Engineer: The target is a phage tail protein, with this sequence: MHLSIDSLKEAGAFTGAPIEKEITWKQGDKELTATVYVRPLSYSTAVSDLLAMNGKVDGVAGRIAASIVDEEGKPVFTPADITGEADPGRGALDGNLTIALLTVIAEVNNLGKTTSSAN

The starting design is a 71-residue minibinder: SEEEELEKLVRILAWILYQIFGQPGNPPEELNEKVIRRAKEVAKKNPGASMNKLLRLLIKAIREVVKEYLQ

Where do they meet?

Analyst: Every structure and outcome here is a prediction, and none comes from measurement. The site is mostly helical and largely nonpolar. On binder helix 1, Leu9 rests on target Ile99, Ile12 and Trp15 cover the patch around target Ala106 and Leu111, and Leu13 and Ile16 meet target Val60. Binder Gln19 hydrogen-bonds to target Arg63, and binder Ile20 lies against target Asp49, Ala52 and Gly59.

On binder helix 3, Met51 and Leu55 share target Ile99, Asn52 hydrogen-bonds to the target backbone, and Ile59 touches target Val60.

Engineer: The first trial changes binder lysine 8 to asparagine and leucine 13 to tyrosine. What happens?

Analyst: The pair is predicted to destabilize the complex greatly. Position 8 loses a faint contact with target Thr103, while Tyr13 keeps target Val60 and adds Leu102. A bulky ring with a hydroxyl may fit poorly between those nonpolar residues, though neither swap is tested alone.

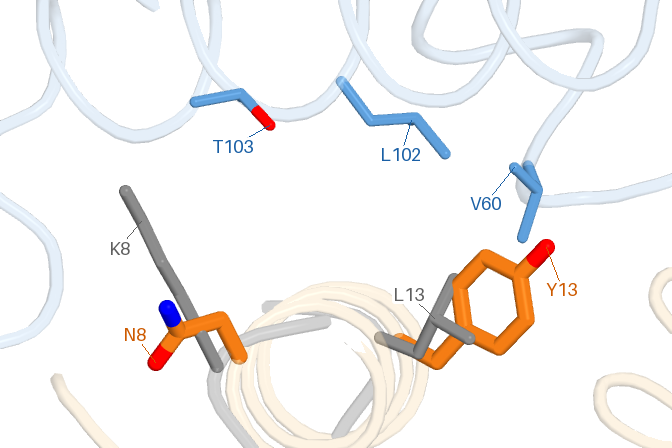
Lysine 8 to asparagine and leucine 13 to tyrosine near target Val60, Leu102 and Thr103, with old side chains gray, new ones orange and target residues blue. These views use one predicted model apiece and draw its polar contacts as dashes; a bond that most other predictions lack is treated as absent in the text.

Engineer: What about isoleucine 59 to methionine, on helix 3?

Analyst: Predicted affinity decreases. Both side chains touch target Val60, so the contacts don't explain it. Possibly the stiffer, branched isoleucine holds its place better than flexible methionine.

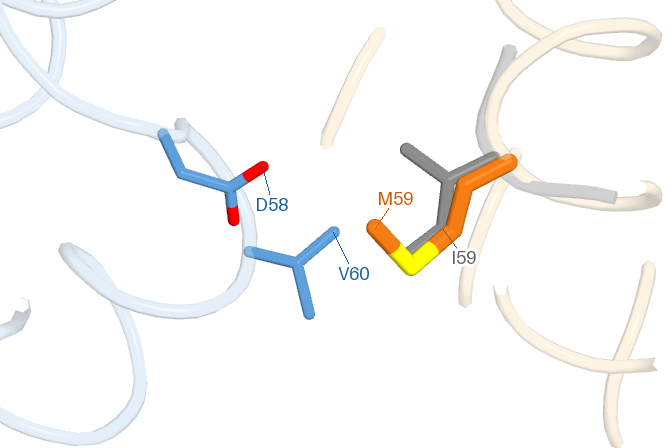
Isoleucine 59 to methionine beside target Asp58 and Val60.

Engineer: And leucine 55 to valine, one turn away?

Analyst: That design is expected to be a weaker binder. Leucine spans target Thr98 and Ile99, whereas valine reaches only Ile99. Valine is still nonpolar, but probably too short to cover this stretch of helix.

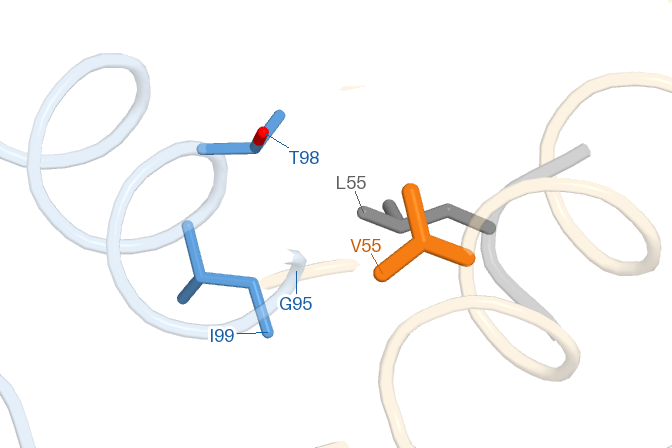
Leucine 55 to valine with target Gly95, Thr98 and Ile99.

Engineer: On helix 1, how does isoleucine 12 to serine fare?

Analyst: It underperforms in silico. Isoleucine nestles against target Leu102, Ala106 and Leu111, all of which serine only grazes. A small polar side chain likely leaves this hydrophobic patch poorly covered.

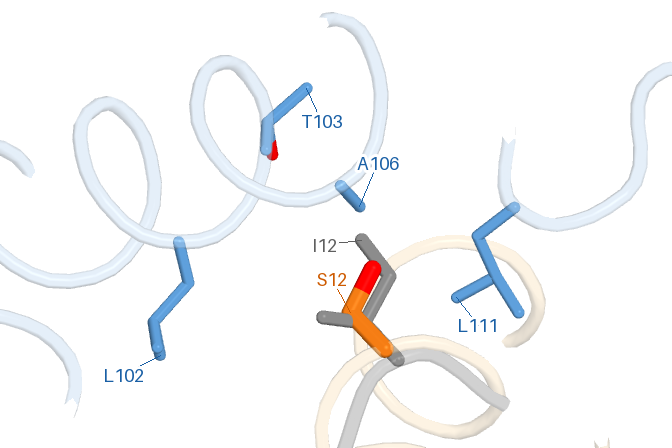
Isoleucine 12 to serine facing target Leu102, Ala106 and Leu111.

Engineer: What comes of asparagine 52 to valine, on helix 3?

Analyst: Predicted affinity is about unchanged, so the starting design remains the running best. Hydrogen bonds to the backbone of target Leu93 and Gly95 give way to a nonpolar contact with target Ala92. Binder Arg56 also gains a hydrogen bond to the backbone of target Thr83, and these gains may offset the loss.

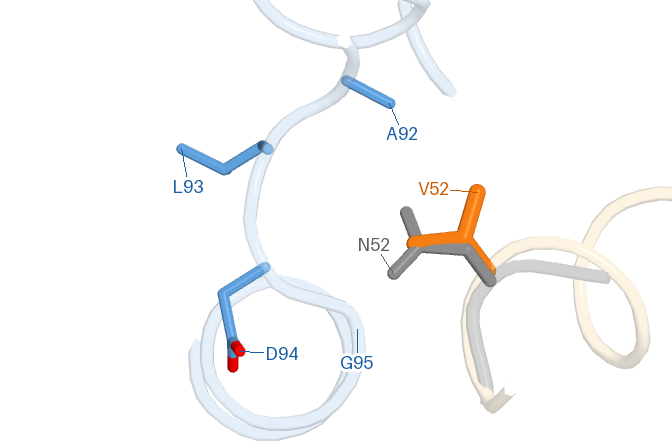
Asparagine 52 to valine along target Ala92, Leu93, Asp94 and Gly95.

Engineer: The next trial pairs leucine 13 to arginine with isoleucine 16 to threonine, both on helix 1.

Analyst: Predicted affinity decreases sharply. Originally both residues touch target Val60, and Ile16 also meets target Arg63. The variant cannot be placed reliably on the target, so its contacts are unknown. Bringing a charge and a hydroxyl to a nonpolar surface is plausibly costly, but the two effects can't be separated.

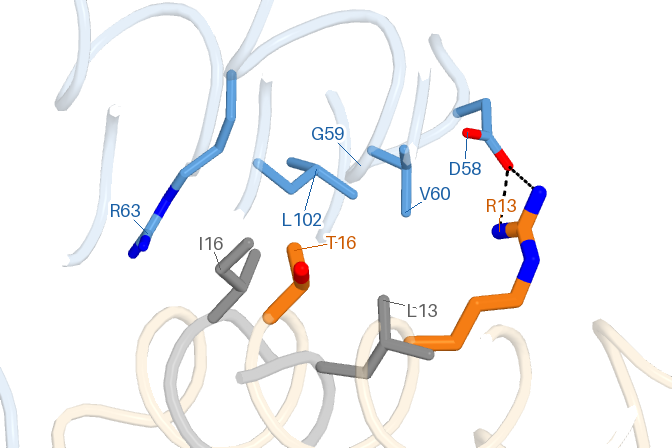
Leucine 13 to arginine and isoleucine 16 to threonine, with target Val60, Arg63 and Leu102.

Engineer: How about leucine 9 to phenylalanine, earlier on that helix?

Analyst: This swap is predicted to destabilize the complex. The ring keeps leucine's contact with target Ile99 and adds Leu102, so lost contact isn't the explanation. Its bulk may be awkward here: touching more residues need not mean fitting better.

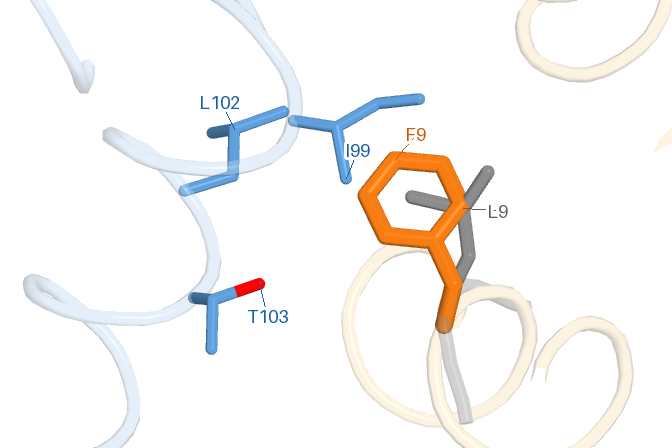
Leucine 9 to phenylalanine near target Ile99, Leu102 and Thr103.

Engineer: On helix 3, what do methionine 51 to glutamate and isoleucine 59 to leucine do together?

Analyst: The result is expected to be a much weaker binder. Met51 lies against target Gly95 and Ile99. Glutamate instead hydrogen-bonds to target Asn96 and brings its negative charge near target Asp94. Binder Asn52 also loses its bond to target Leu93, while Leu59 preserves the contact with target Val60. Charge repulsion and lost packing are likely causes, though the swap at 59 may contribute.

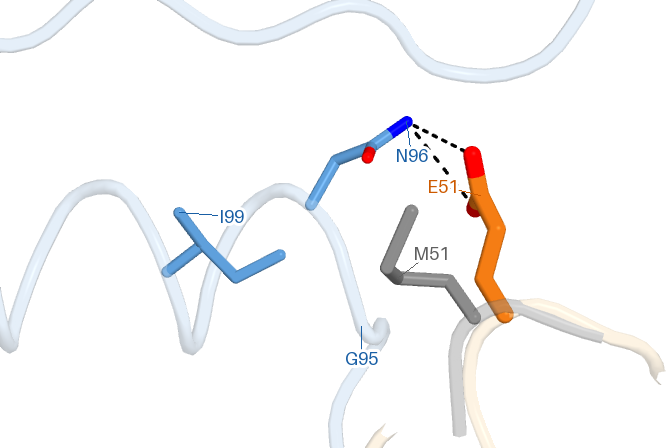
Methionine 51 to glutamate beside target Gly95, Asn96 and Ile99.

Engineer: And tryptophan 15 to aspartate with leucine 55 to glutamine?

Analyst: They underperform the running best in silico. Tryptophan covers target Leu41, Ile105, Ala106, Asn109 and Leu111. Aspartate keeps only Leu111 and hydrogen-bonds to the backbone of target Gly112. Gln55 retains target Ile99 but trades Thr98 for packing and a backbone hydrogen bond at Gly95.

Elsewhere, binder Arg11, Phe21 and Arg63 gain contacts with target Gly112, Met53 and Ala52 respectively, while binder Ile12 loses target Leu102. The additions apparently don't repay the lost nonpolar burial.

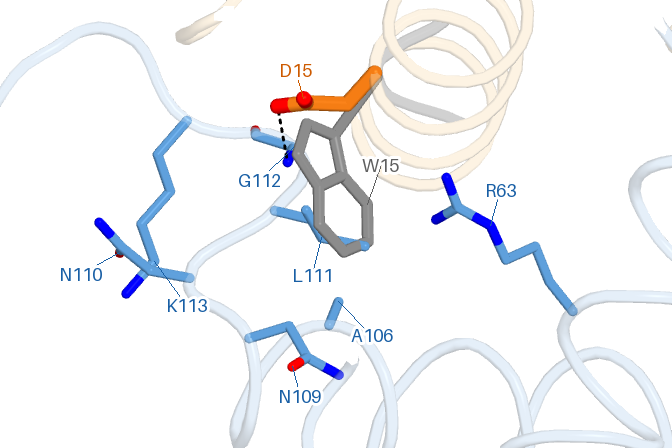
Tryptophan 15 to aspartate with target Ala106, Asn109, Leu111 and Gly112.

Engineer: What does glutamate 64 to lysine do, on helix 3?

Analyst: Predicted affinity increases, and this becomes the running best. Neither side chain makes lasting contact with the target, but neighboring binder Arg63 gains a hydrogen bond to the backbone of target Met53. The effect seems indirect: reversing the charge may free that arginine to turn toward the target.

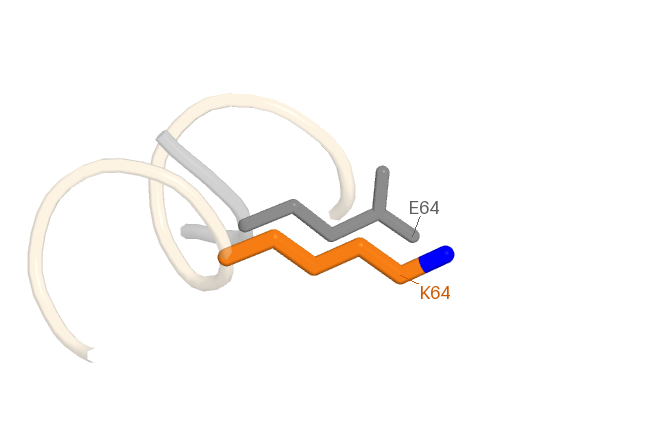
Glutamate 64 to lysine, with no target residue near enough to draw.

Engineer: With Lys64 carried forward, what follows from arginine 11 to glutamate and methionine 51 to glycine?

Analyst: Together they are predicted to destabilize the complex. Position 11, on helix 1, only brushes target Leu111 either way. Gly51 loses target Ile99 and scarcely meets Gly95, and binder Arg63 loses its bond to target Met53. Glycine removes packing and may loosen the helix, although the charge reversal could matter too.

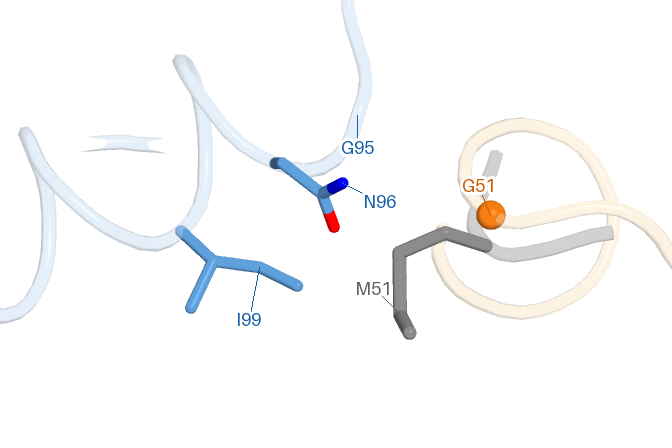
Methionine 51 to glycine near target Gly95, Asn96 and Ile99.

Engineer: How does the binder do with isoleucine 16 to valine and isoleucine 59 to valine?

Analyst: Predicted affinity decreases. Binder Val16 still meets target Val60 and Arg63, and binder Val59 still touches target Val60, so the contacts offer no clear explanation. Each valine is one carbon smaller than isoleucine and may fit less snugly, but either swap or both could be responsible.

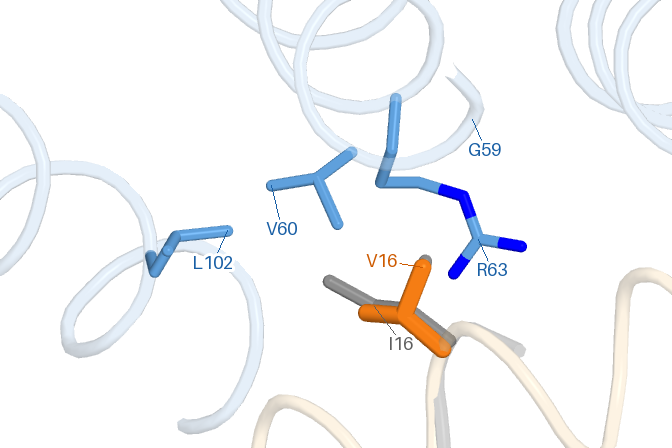
Isoleucine 16 to valine near target Gly59, Val60, Arg63 and Leu102.

Engineer: What about the binder's arginine 63 to alanine?

Analyst: A weaker binder is expected. Alanine's side chain cannot hydrogen-bond to the backbone of target Met53 and finds no other steady partner. Binder Ile20 also loses target Ala52 and Met53, and binder Ile12 loses target Leu111. That suggests the arginine helps seat helix 1 as well.

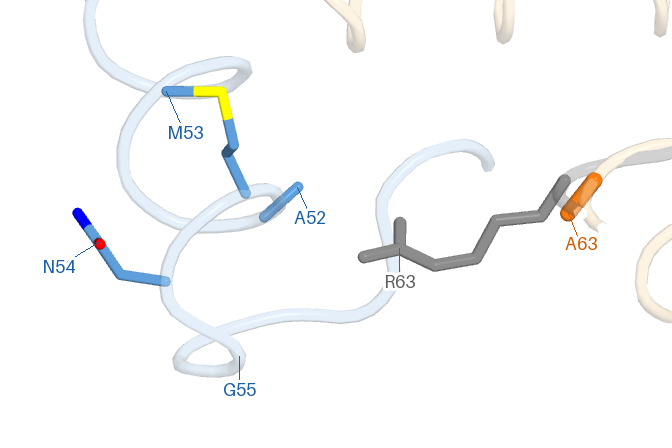
Binder arginine 63 to alanine beside target Ala52, Met53, Asn54 and Gly55.

Engineer: How does isoleucine 59 to methionine fare with Lys64 present?

Analyst: It underperforms in silico by a wide margin. Methionine again keeps target Val60, but this time binder Ile16 loses its contact with that residue. The swap may disturb neighboring packing, though that lost contact alone may not explain so large a drop.

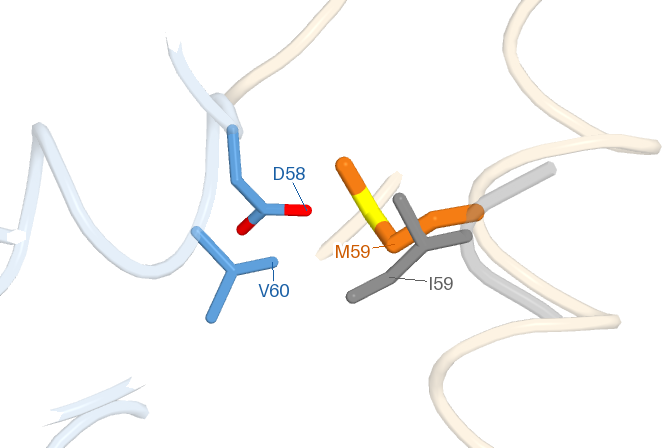
Isoleucine 59 to methionine with target Asp58 and Val60.

Engineer: And leucine 9 to asparagine?

Analyst: Predicted affinity stays about level, and the swap isn't kept. Asparagine rests on target Ile99 as leucine does. Binder Ile16 gains target Leu102 and binder Met51 gains target Asn96, while binder Arg63 loses its bond to target Met53. Taken with phenylalanine, this suggests that size matters more than polarity at position 9.

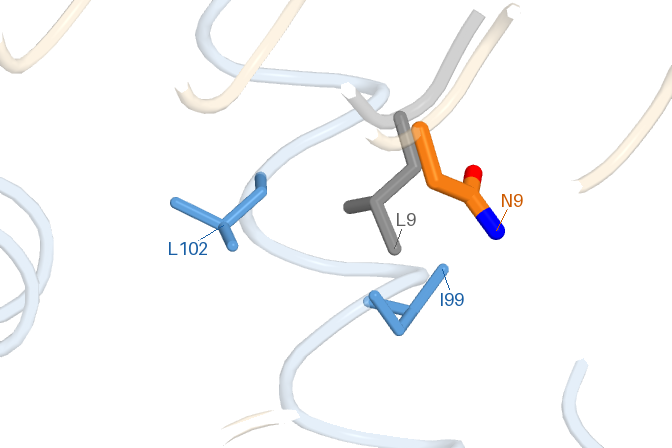
Leucine 9 to asparagine near target Ile99 and Leu102.

Engineer: What happens with arginine 11 to methionine plus asparagine 52 to lysine?

Analyst: This trial gives a decrease in predicted affinity. Met11 loses the light touch on target Leu111, and Lys52 exchanges the backbone bonds to target Leu93 and Gly95 for contact with Ala92. Valine makes that exchange with little effect, so those bonds alone seem an incomplete explanation. Lysine itself, the lack of a compensating bond or the swap at 11 could be responsible.

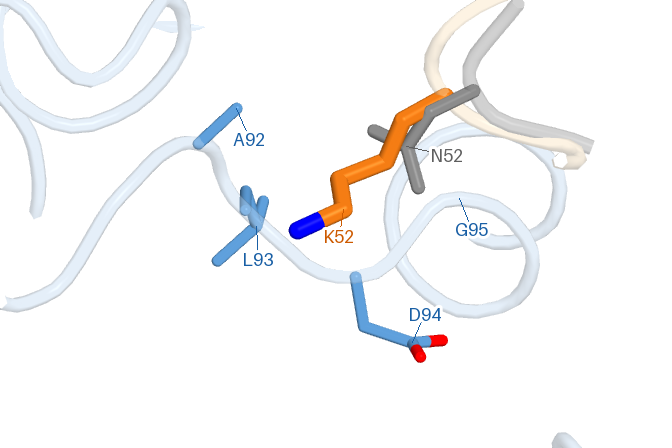
Asparagine 52 to lysine along target Ala92, Leu93, Asp94 and Gly95.

Engineer: And leucine 17 to tyrosine, on helix 1, with methionine 51 to leucine?

Analyst: The pair is predicted to stabilize the complex and becomes the running best. Leu17 has no lasting target contact, whereas tyrosine lies against target Gly59 and Val60 and hydrogen-bonds to the Gly59 backbone. Binder Ile16 meanwhile loses target Val60. Leu51 keeps target Gly95 and Ile99 and adds Asn96. Tyrosine's reach and hydroxyl plausibly suit the accessible backbone at a glycine, while leucine preserves nonpolar packing, but neither can be credited alone.

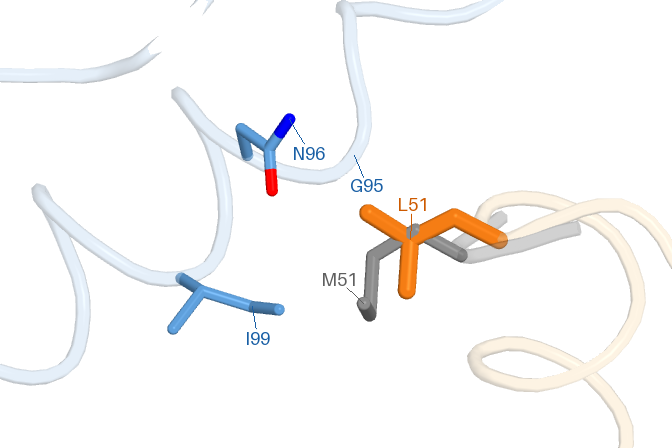
Methionine 51 to leucine beside target Gly95, Asn96 and Ile99.

Engineer: Which design is best overall?

Analyst: The one carrying leucine 17 to tyrosine, methionine 51 to leucine and glutamate 64 to lysine. It outperforms the start in silico, with a confidently predicted interface. Its sequence is: SEEEELEKLVRILAWIYYQIFGQPGNPPEELNEKVIRRAKEVAKKNPGASLNKLLRLLIKAIRKVVKEYLQ

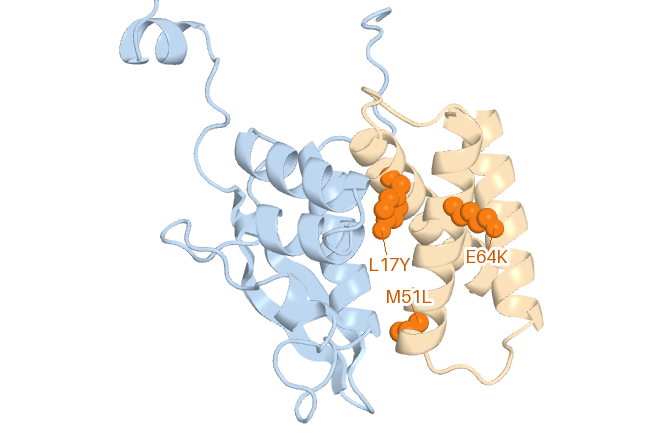
The whole final complex, with the target pale blue, the binder pale orange and side chains that differ from the start as orange spheres.

Engineer: So what does this target want from a binder?

Analyst: The predictions favor well-fitted nonpolar side chains, supported by hydrogen bonds to the target backbone. Binder Ile12 and Trp15 cover the patch around target Ala106 and Leu111, and leucines at 51 and 55 cover the target helix from Gly95 to Ile99. Around target Gly59, Val60 and Arg63, the favored binder residues are Leu13, Ile16, Tyr17 and Ile59. Single swaps support the choices at 12, 55 and 59, while the others rest on paired swaps.

At the binder's edge, the predictions favor Lys64 and Arg63, although the arginine's hydrogen bond is not among the final design's main contacts. Position 9 tolerates asparagine and position 52 tolerates valine. Binder Gln19, Ile20 and Phe21 also touch the target but are untested.

The predictions argue against shrinking the central nonpolar residues or making them polar, against phenylalanine at 9 or methionine at 59, and, less certainly, against tyrosine at 13 or a negative charge near target Asp94.